Nanobody substitutions against a Fibrobacter YARHG domain

The nanobody covers a largely helical surface of a YARHG domain-containing protein from Fibrobacter, where aromatic and aliphatic side chains lie alongside acidic and amide ones.

Target sequence: MLEKLSTVELSYEDLKSYSKDEKRILRNAIFAKHGYIFKSEDLKNYFGQFAWYAPKYSDINDQLNPIEKRNVGVLKILEE

Starting nanobody: QVQLQESGGGLVAAGGSLRLSCAASGNTISFYDMGWYRQAPGKERELVASIASDGTTNYADSVKGRFTISRDNAKNTVYLAMASLKPEDTAVYYCAALPILLALSRRLPAEGFTYWGQGTQVTVSS

Here is the predicted structure of the unmutated complex.
């Protein structure tokens, strides 16, 4: 799944069955892959458990590829 | 980084009921698939029940219809309601958690969970 978030345009149908919190984790996993420094304690603690997470940047928007940007947008809409 | 603490175990007569609780700290259980395992002396640890972050449940055949897993994300707690208890249900019961990123990434049949509680003893007398 973590690789697919960066390489595959995920459909609304594929994502719709996830819970609100699952979608929030998937969307923020894209940010975590790029070393985003989370501000919320739940996301800091959650992603901090993974050895691959290396917080480095306060802004990663310039690092997102087109697939990632699209998947973030879809997940954000579906979290509402 | 989630910590799990079971409670509610004890001694109960056959046919009786118990409710186990698993209090989580360090993160919200809404980010985890949760499960209950048990291990009787001299036996392998076995999955009893699981509840995914989306609420989907699974049960071992040996407990189906007698046990109910549930979660309360607001209280950060998972429950196992056990009814019609049998001496064969005697075991140490463990709460377990699996980060949803790991659960959603799996290609193989169910793997073990990542985080484990200390366990609570359930003893069913005949």
């Amino acid at each position: 799944m973590l690789e697919k978030l960066s390489t595959v345009e995920l459909s609304y149908e594929d994502l719709k069955s996830y819970s609100k919190d699952e979608k929030r984790i998937l969307r923020n996993a894209i940010f975590a892959k790029h070393g985003y420094i989370f501000k919320s304690e739940d996301l800091k603690n959650y992603f901090g458990q993974f050895a691959w997470y290396a917080p480095k940047y306060s802004d990663i928007n310039d690092q997102l590829n087109p697939i990632e940007k699209r998947n973030v947008g879809v997940l954000k809409i579906l979290e509402e | 980084q989630v910590q799990l603490q079971e409670s509610g175990g004890g001694l109960v007569a056959a046919g009786g009921s118990l409710r186990l609780s698993c209090a989580a700290s360090g993160n919200t259980i809404s980010f985890y698939d949760m499960g209950w395992y048990r291990q009787a002396p001299g036996k392998e640890r076995e999955l009893v029940a699981s509840i995914a972050s989306d609420g989907t449940t699974n049960y071992a055949d040996s407990v189906k219809g007698r046990f109910t897993i549930s979660r309360d994300n607001a209280k950060n707690t998972v429950y196992l309601a056990m009814a019609s208890l049998k001496p064969e249900d005697t075991a140490v019961y463990y709460c377990a958690a699996l980060p949803i990123l790991l659960a959603l990434s799996r290609r193989l049949p169910a793997e073990g969970f990542t985080y484990w509680g200390q366990g609570t003893q359930v003893t069913v007398s005949s």

All structures and outcomes here are computed, so they are plausible predictions that no measurement has verified. Residues are numbered sequentially along each chain, without an antibody numbering scheme. Each mutant is made from, and compared with, the best design so far, called the template.

1. Q: What does Pro99Phe do in the nanobody's CDR3? A: The modelled interface deteriorates sharply. Proline rests against the target's Tyr46, Gln49 and Phe50, whereas the mutant cannot be placed on the target with confidence. The larger ring may not fit, or the loop may need proline's rigidity. The template keeps Pro99.

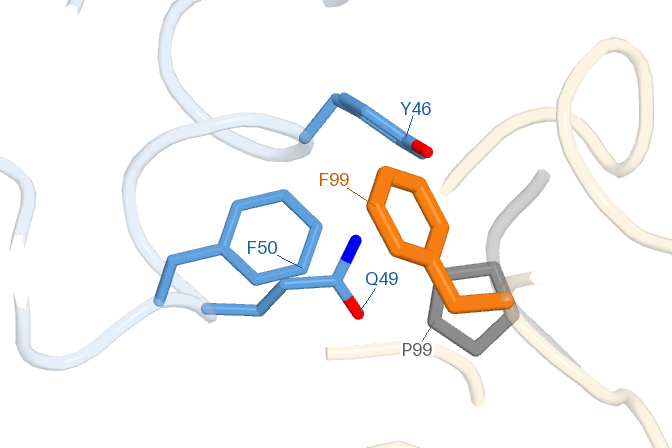
Pro99Phe laid onto the earlier design's pose, with the old side chain gray, the new one orange, and target Tyr46, Gln49 and Phe50 blue. Here and below, any dashes link polar atoms that lie close in one sampled model; the text follows the consensus of the predictions, so the two can differ.

2. Q: How does Asp54Ser in CDR2 fare? A: Predicted binding is improved. Aspartate puts a negative charge near the target's Glu22, while neutral serine only grazes target Ser19. The nanobody's Leu104 also gains contact with Glu22. Relief of charge repulsion is the likely explanation, and this mutant becomes the template.

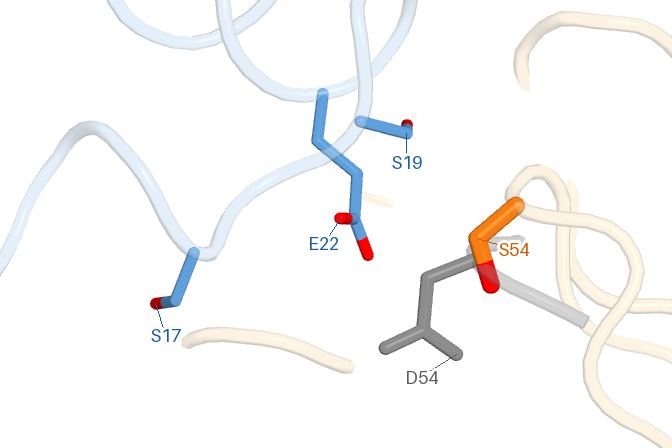
Asp54Ser beside target Ser17, Ser19 and Glu22.

3. Q: What follows from Ile100Phe in CDR3? A: The modelled interface improves. Isoleucine touches the target's Asp21, Glu22 and Ile25. Phenylalanine trades Asp21 for Tyr18 and Leu26 and keeps the backbone hydrogen bond to Tyr46, apparently filling a hydrophobic patch more fully. Elsewhere, the nanobody's Ser30 and Gln1 gain hydrogen bonds to target Asp21 and Gln49 respectively, while its Leu101 and Leu104 lose some contacts. Phe100 joins the template.

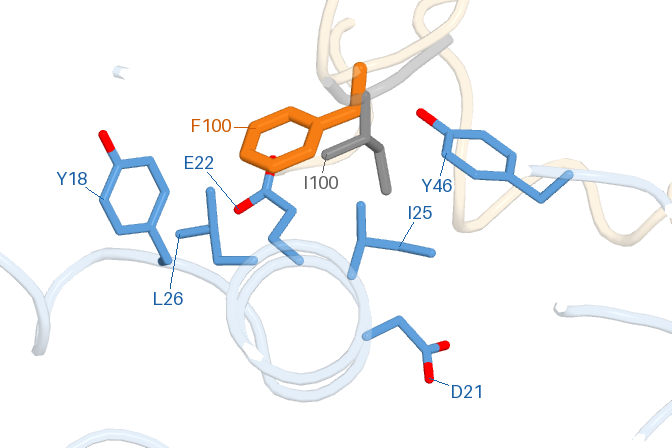
Ile100Phe among target Tyr18, Glu22, Ile25, Leu26 and Tyr46.

4. Q: What is the effect of Gly26Leu in CDR1? A: Predicted binding is essentially unchanged. Glycine just brushes the target's Asn45, and leucine hydrogen-bonds to it through the backbone. The added side chain seems to find nothing to lean against, and the template stays as it is.

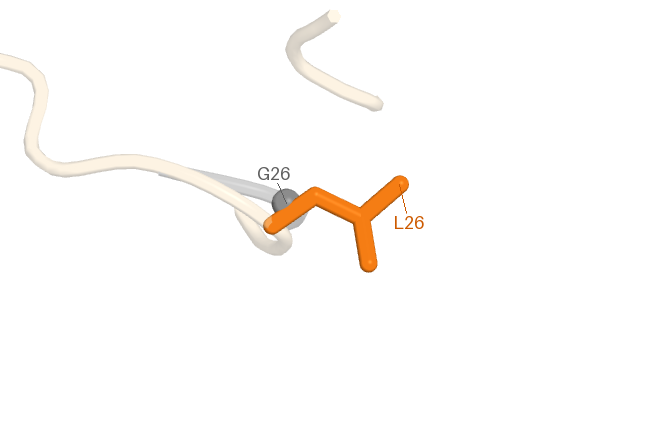
Gly26Leu, with no target residue near enough to be drawn.

5. Q: How does the interface respond to Phe100Arg? A: The predicted effect is strongly negative. Phenylalanine's contacts with target Tyr18, Glu22, Ile25 and Leu26 give way to a complex with no reliable arrangement. Despite the nearby glutamate, a charged, flexible side chain probably suits this mostly nonpolar patch poorly. Phe100 stays.

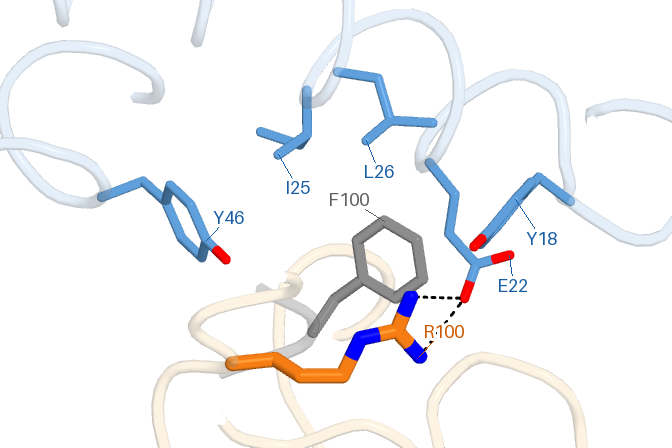
Phe100Arg with target Tyr18, Glu22, Ile25, Leu26 and Tyr46.

6. Q: What happens with Asn27Arg in CDR1? A: The mutant is expected to be a much weaker binder. Asparagine hydrogen-bonds to the backbone of target Asp42. Arginine instead bonds to the backbone of Asn45 and lies against Asn45 and Gln49. Meanwhile, the nanobody's Ser30 loses its hold on target Asp21, and its Gln1 loses the bond to Gln49. The long side chain may disturb its neighbours, and it is not retained.

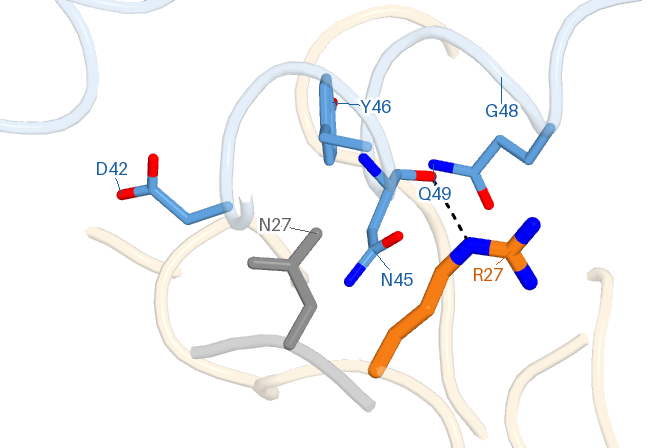
Asn27Arg near target Asp42, Asn45, Tyr46 and Gln49.

7. Q: And Asn27Gly, at the same position? A: The predicted effect is positive. Glycine gives up the bond to target Asp42 and makes no lasting contact, and the nanobody's Gln1 loses its bond to target Gln49. These losses do not explain the gain, though CDR1 may settle more easily without a side chain here. Gly27 is carried forward.

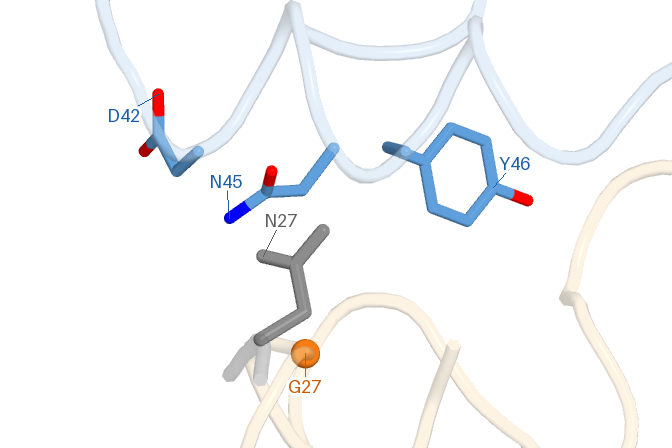
Asn27Gly near target Asp42, Asn45 and Tyr46.

8. Q: What does the reversion Phe100Ile do in this template? A: Predicted binding is reduced. Isoleucine keeps target Glu22, Ile25 and the backbone bond to Tyr46, but no longer reaches Tyr18 or Leu26. The nanobody's Ser30 lets go of target Asp21, and its Asp33 comes near the similarly charged Glu22. New contacts from nanobody Leu101 apparently do not compensate, so Phe100 remains.

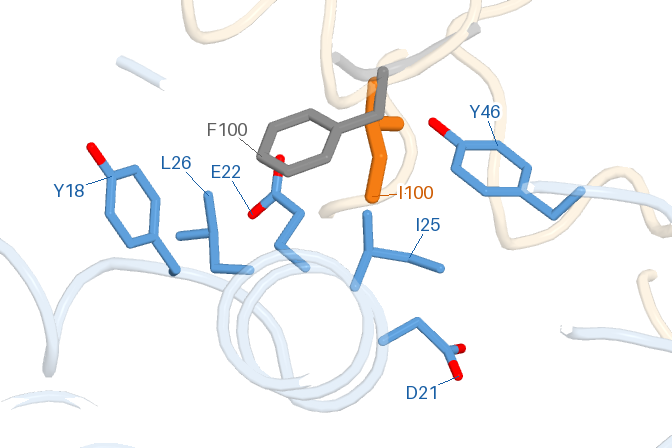
Phe100Ile among target Tyr18, Glu22, Ile25, Leu26 and Tyr46.

9. Q: What comes of Leu101Pro in CDR3? A: The mutant is far less likely to bind, by the model. Leucine nestles against the target's Ile25, Tyr46 and Phe50 and forms a backbone hydrogen bond to Tyr46. Proline holds none of these contacts, although the nanobody's Leu102 now reaches target Ala29. Proline lacks a backbone NH and restricts loop shape, which may compound the lost packing. Leu101 is kept.

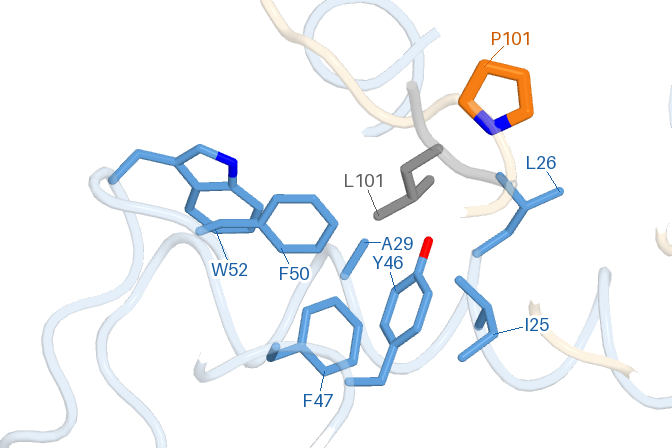
Leu101Pro with target Ile25, Ala29, Tyr46 and Phe50.

10. Q: How does Phe31Tyr in CDR1 compare? A: The predicted effect is neutral. Both rings contact target Asp21, Ile25, Asp42 and Tyr46. Tyrosine adds hydrogen bonds to Arg24 and Asp42, plus a backbone bond to Tyr46. The new bonds may merely replace bonds to water, and the template keeps phenylalanine.

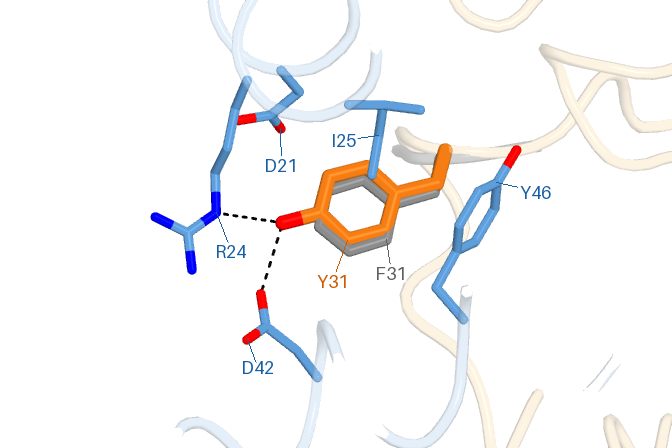
Phe31Tyr among target Asp21, Arg24, Ile25, Asp42 and Tyr46.

11. Q: Where does Tyr115Trp in CDR3 lead? A: The modelled interface holds about level. Either residue hydrogen-bonds to the target's Gln49, and the larger ring adds no contact. Both seem able to do the same job, and Tyr115 stays.

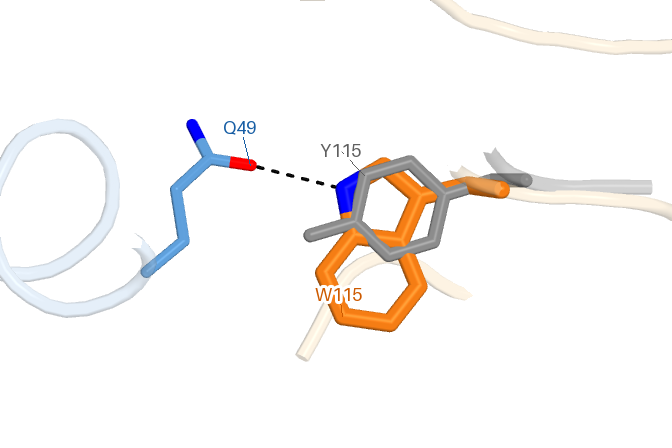
Tyr115Trp beside target Gln49.

12. Q: What about Pro99Ser? A: Predicted binding is greatly reduced. Serine still touches target Tyr46 and Phe50 but loses Gln49, which the nanobody's Gln1 now contacts. Since both a small and a large replacement fare badly, proline's particular shape and backbone constraint probably matter. The template is unaltered.

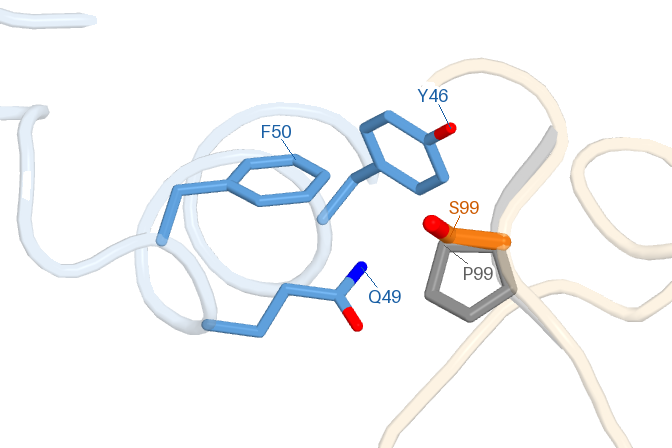
Pro99Ser facing target Tyr46, Gln49 and Phe50.

13. Q: What does Gly26Ile bring to CDR1? A: The mutant is about as likely to bind as the template, by the model. Isoleucine, like glycine, only skims target Asn45, while the nanobody's Gln1 gains a backbone hydrogen bond to that residue. As with leucine, the result suggests a tolerant position at the rim. Gly26 is retained.

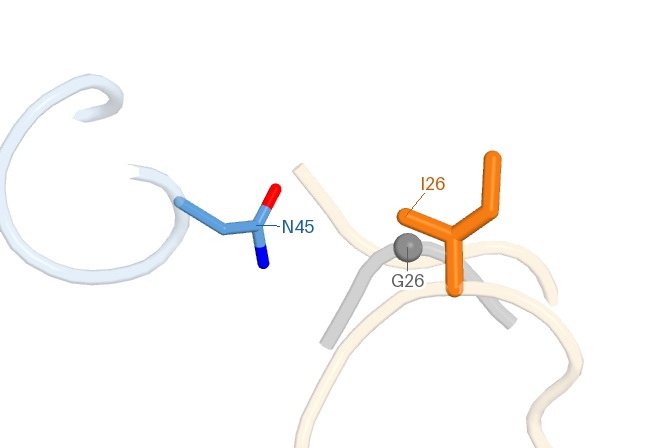
Gly26Ile beside target Asn45.

14. Q: How does Phe31Leu turn out? A: The modelled interface deteriorates. Leucine keeps target Asp21, Ile25 and Tyr46 and gains Glu22 and a backbone bond to Tyr46, but it loses Asp42. The nanobody's Ser30 also loses packing against target Asp21, and its Ser53 and Ser54 lose contacts with Glu22. Given that tyrosine is tolerated, an aromatic ring seems to span this site better. Phe31 stays.

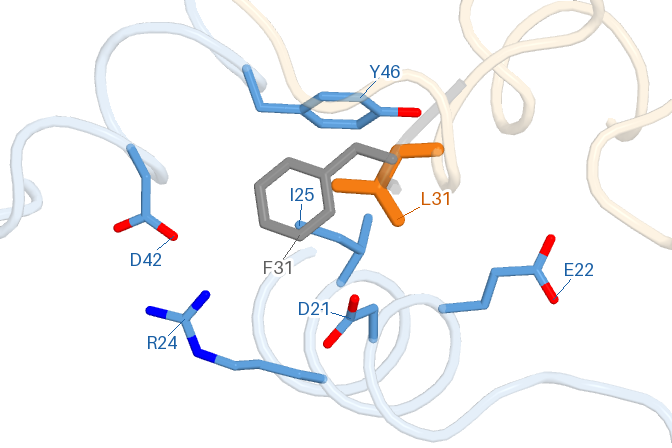
Phe31Leu among target Asp21, Glu22, Ile25, Asp42 and Tyr46.

15. Q: What is the outcome of Phe100Gly? A: A much weaker binder is expected. The ring's contacts vanish, glycine scarcely meets target Tyr46, and the nanobody shifts position. Its Leu101 moves onto target Tyr18, Glu22 and Leu26, as if filling the vacancy, and loses its backbone bond to Tyr46. Its Pro99 loses Tyr46 too. Phe100, which appears to anchor the loop, is kept.

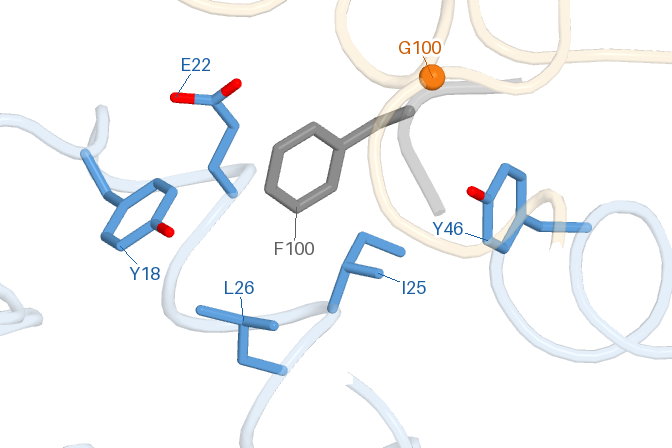
Phe100Gly with target Tyr18, Glu22, Ile25, Leu26 and Tyr46.

16. Q: What results from Ser54Lys in CDR2? A: Predicted binding is about the same. Lysine preserves the backbone hydrogen bond that serine makes to target Glu22 in this template, and also lies against that residue. This suggests that avoiding a negative charge here matters more than supplying a positive one. Ser54 remains.

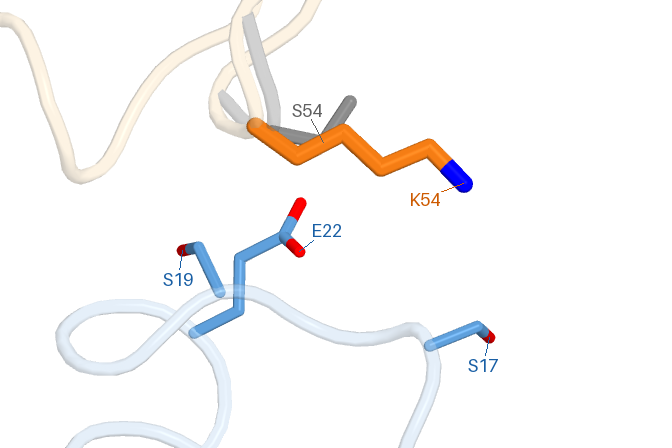
Ser54Lys beside target Ser17, Ser19 and Glu22.

The best design overall combines Asp54Ser, Ile100Phe and Asn27Gly. It is expected to be a much stronger binder than the starting nanobody, and its interface is modelled with confidence.

Final nanobody: QVQLQESGGGLVAAGGSLRLSCAASGGTISFYDMGWYRQAPGKERELVASIASSGTTNYADSVKGRFTISRDNAKNTVYLAMASLKPEDTAVYYCAALPFLLALSRRLPAEGFTYWGQGTQVTVSS

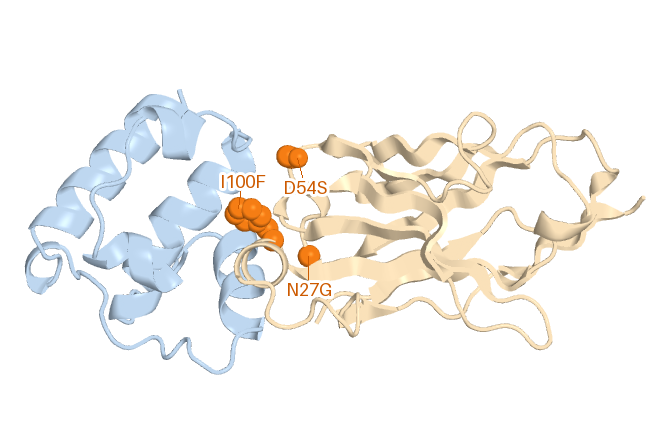
The whole final complex, with the target pale blue, the nanobody pale orange and the side chains that differ from the start as orange spheres.

For this target, the predictions favor a hydrophobic CDR3 core. In the nanobody, that means proline at 99 against target Tyr46, Gln49 and Phe50, phenylalanine at 100 reaching Tyr18, Ile25 and Leu26, and leucine at 101 against Ile25, Tyr46 and Phe50. The backbones at 100 and 101 both hydrogen-bond to target Tyr46.

Around this core, they favor an aromatic ring at nanobody position 31, glycine at 27, and serine or lysine at 54 near target Glu22. Position 115 accepts tyrosine or tryptophan as a partner for target Gln49, and hydrophobic bulk at nanobody position 26 brings no clear benefit. The nanobody's Ser30, Tyr32, Ser53, Leu102 and Leu104 also make contacts, but their preferences are untested.

The predictions argue against aspartate at 54, arginine at 27 or 100, smaller side chains at 31 or 100, proline at 101, and replacing Pro99. Extra hydrogen bonds alone do not reliably improve the modelled interface.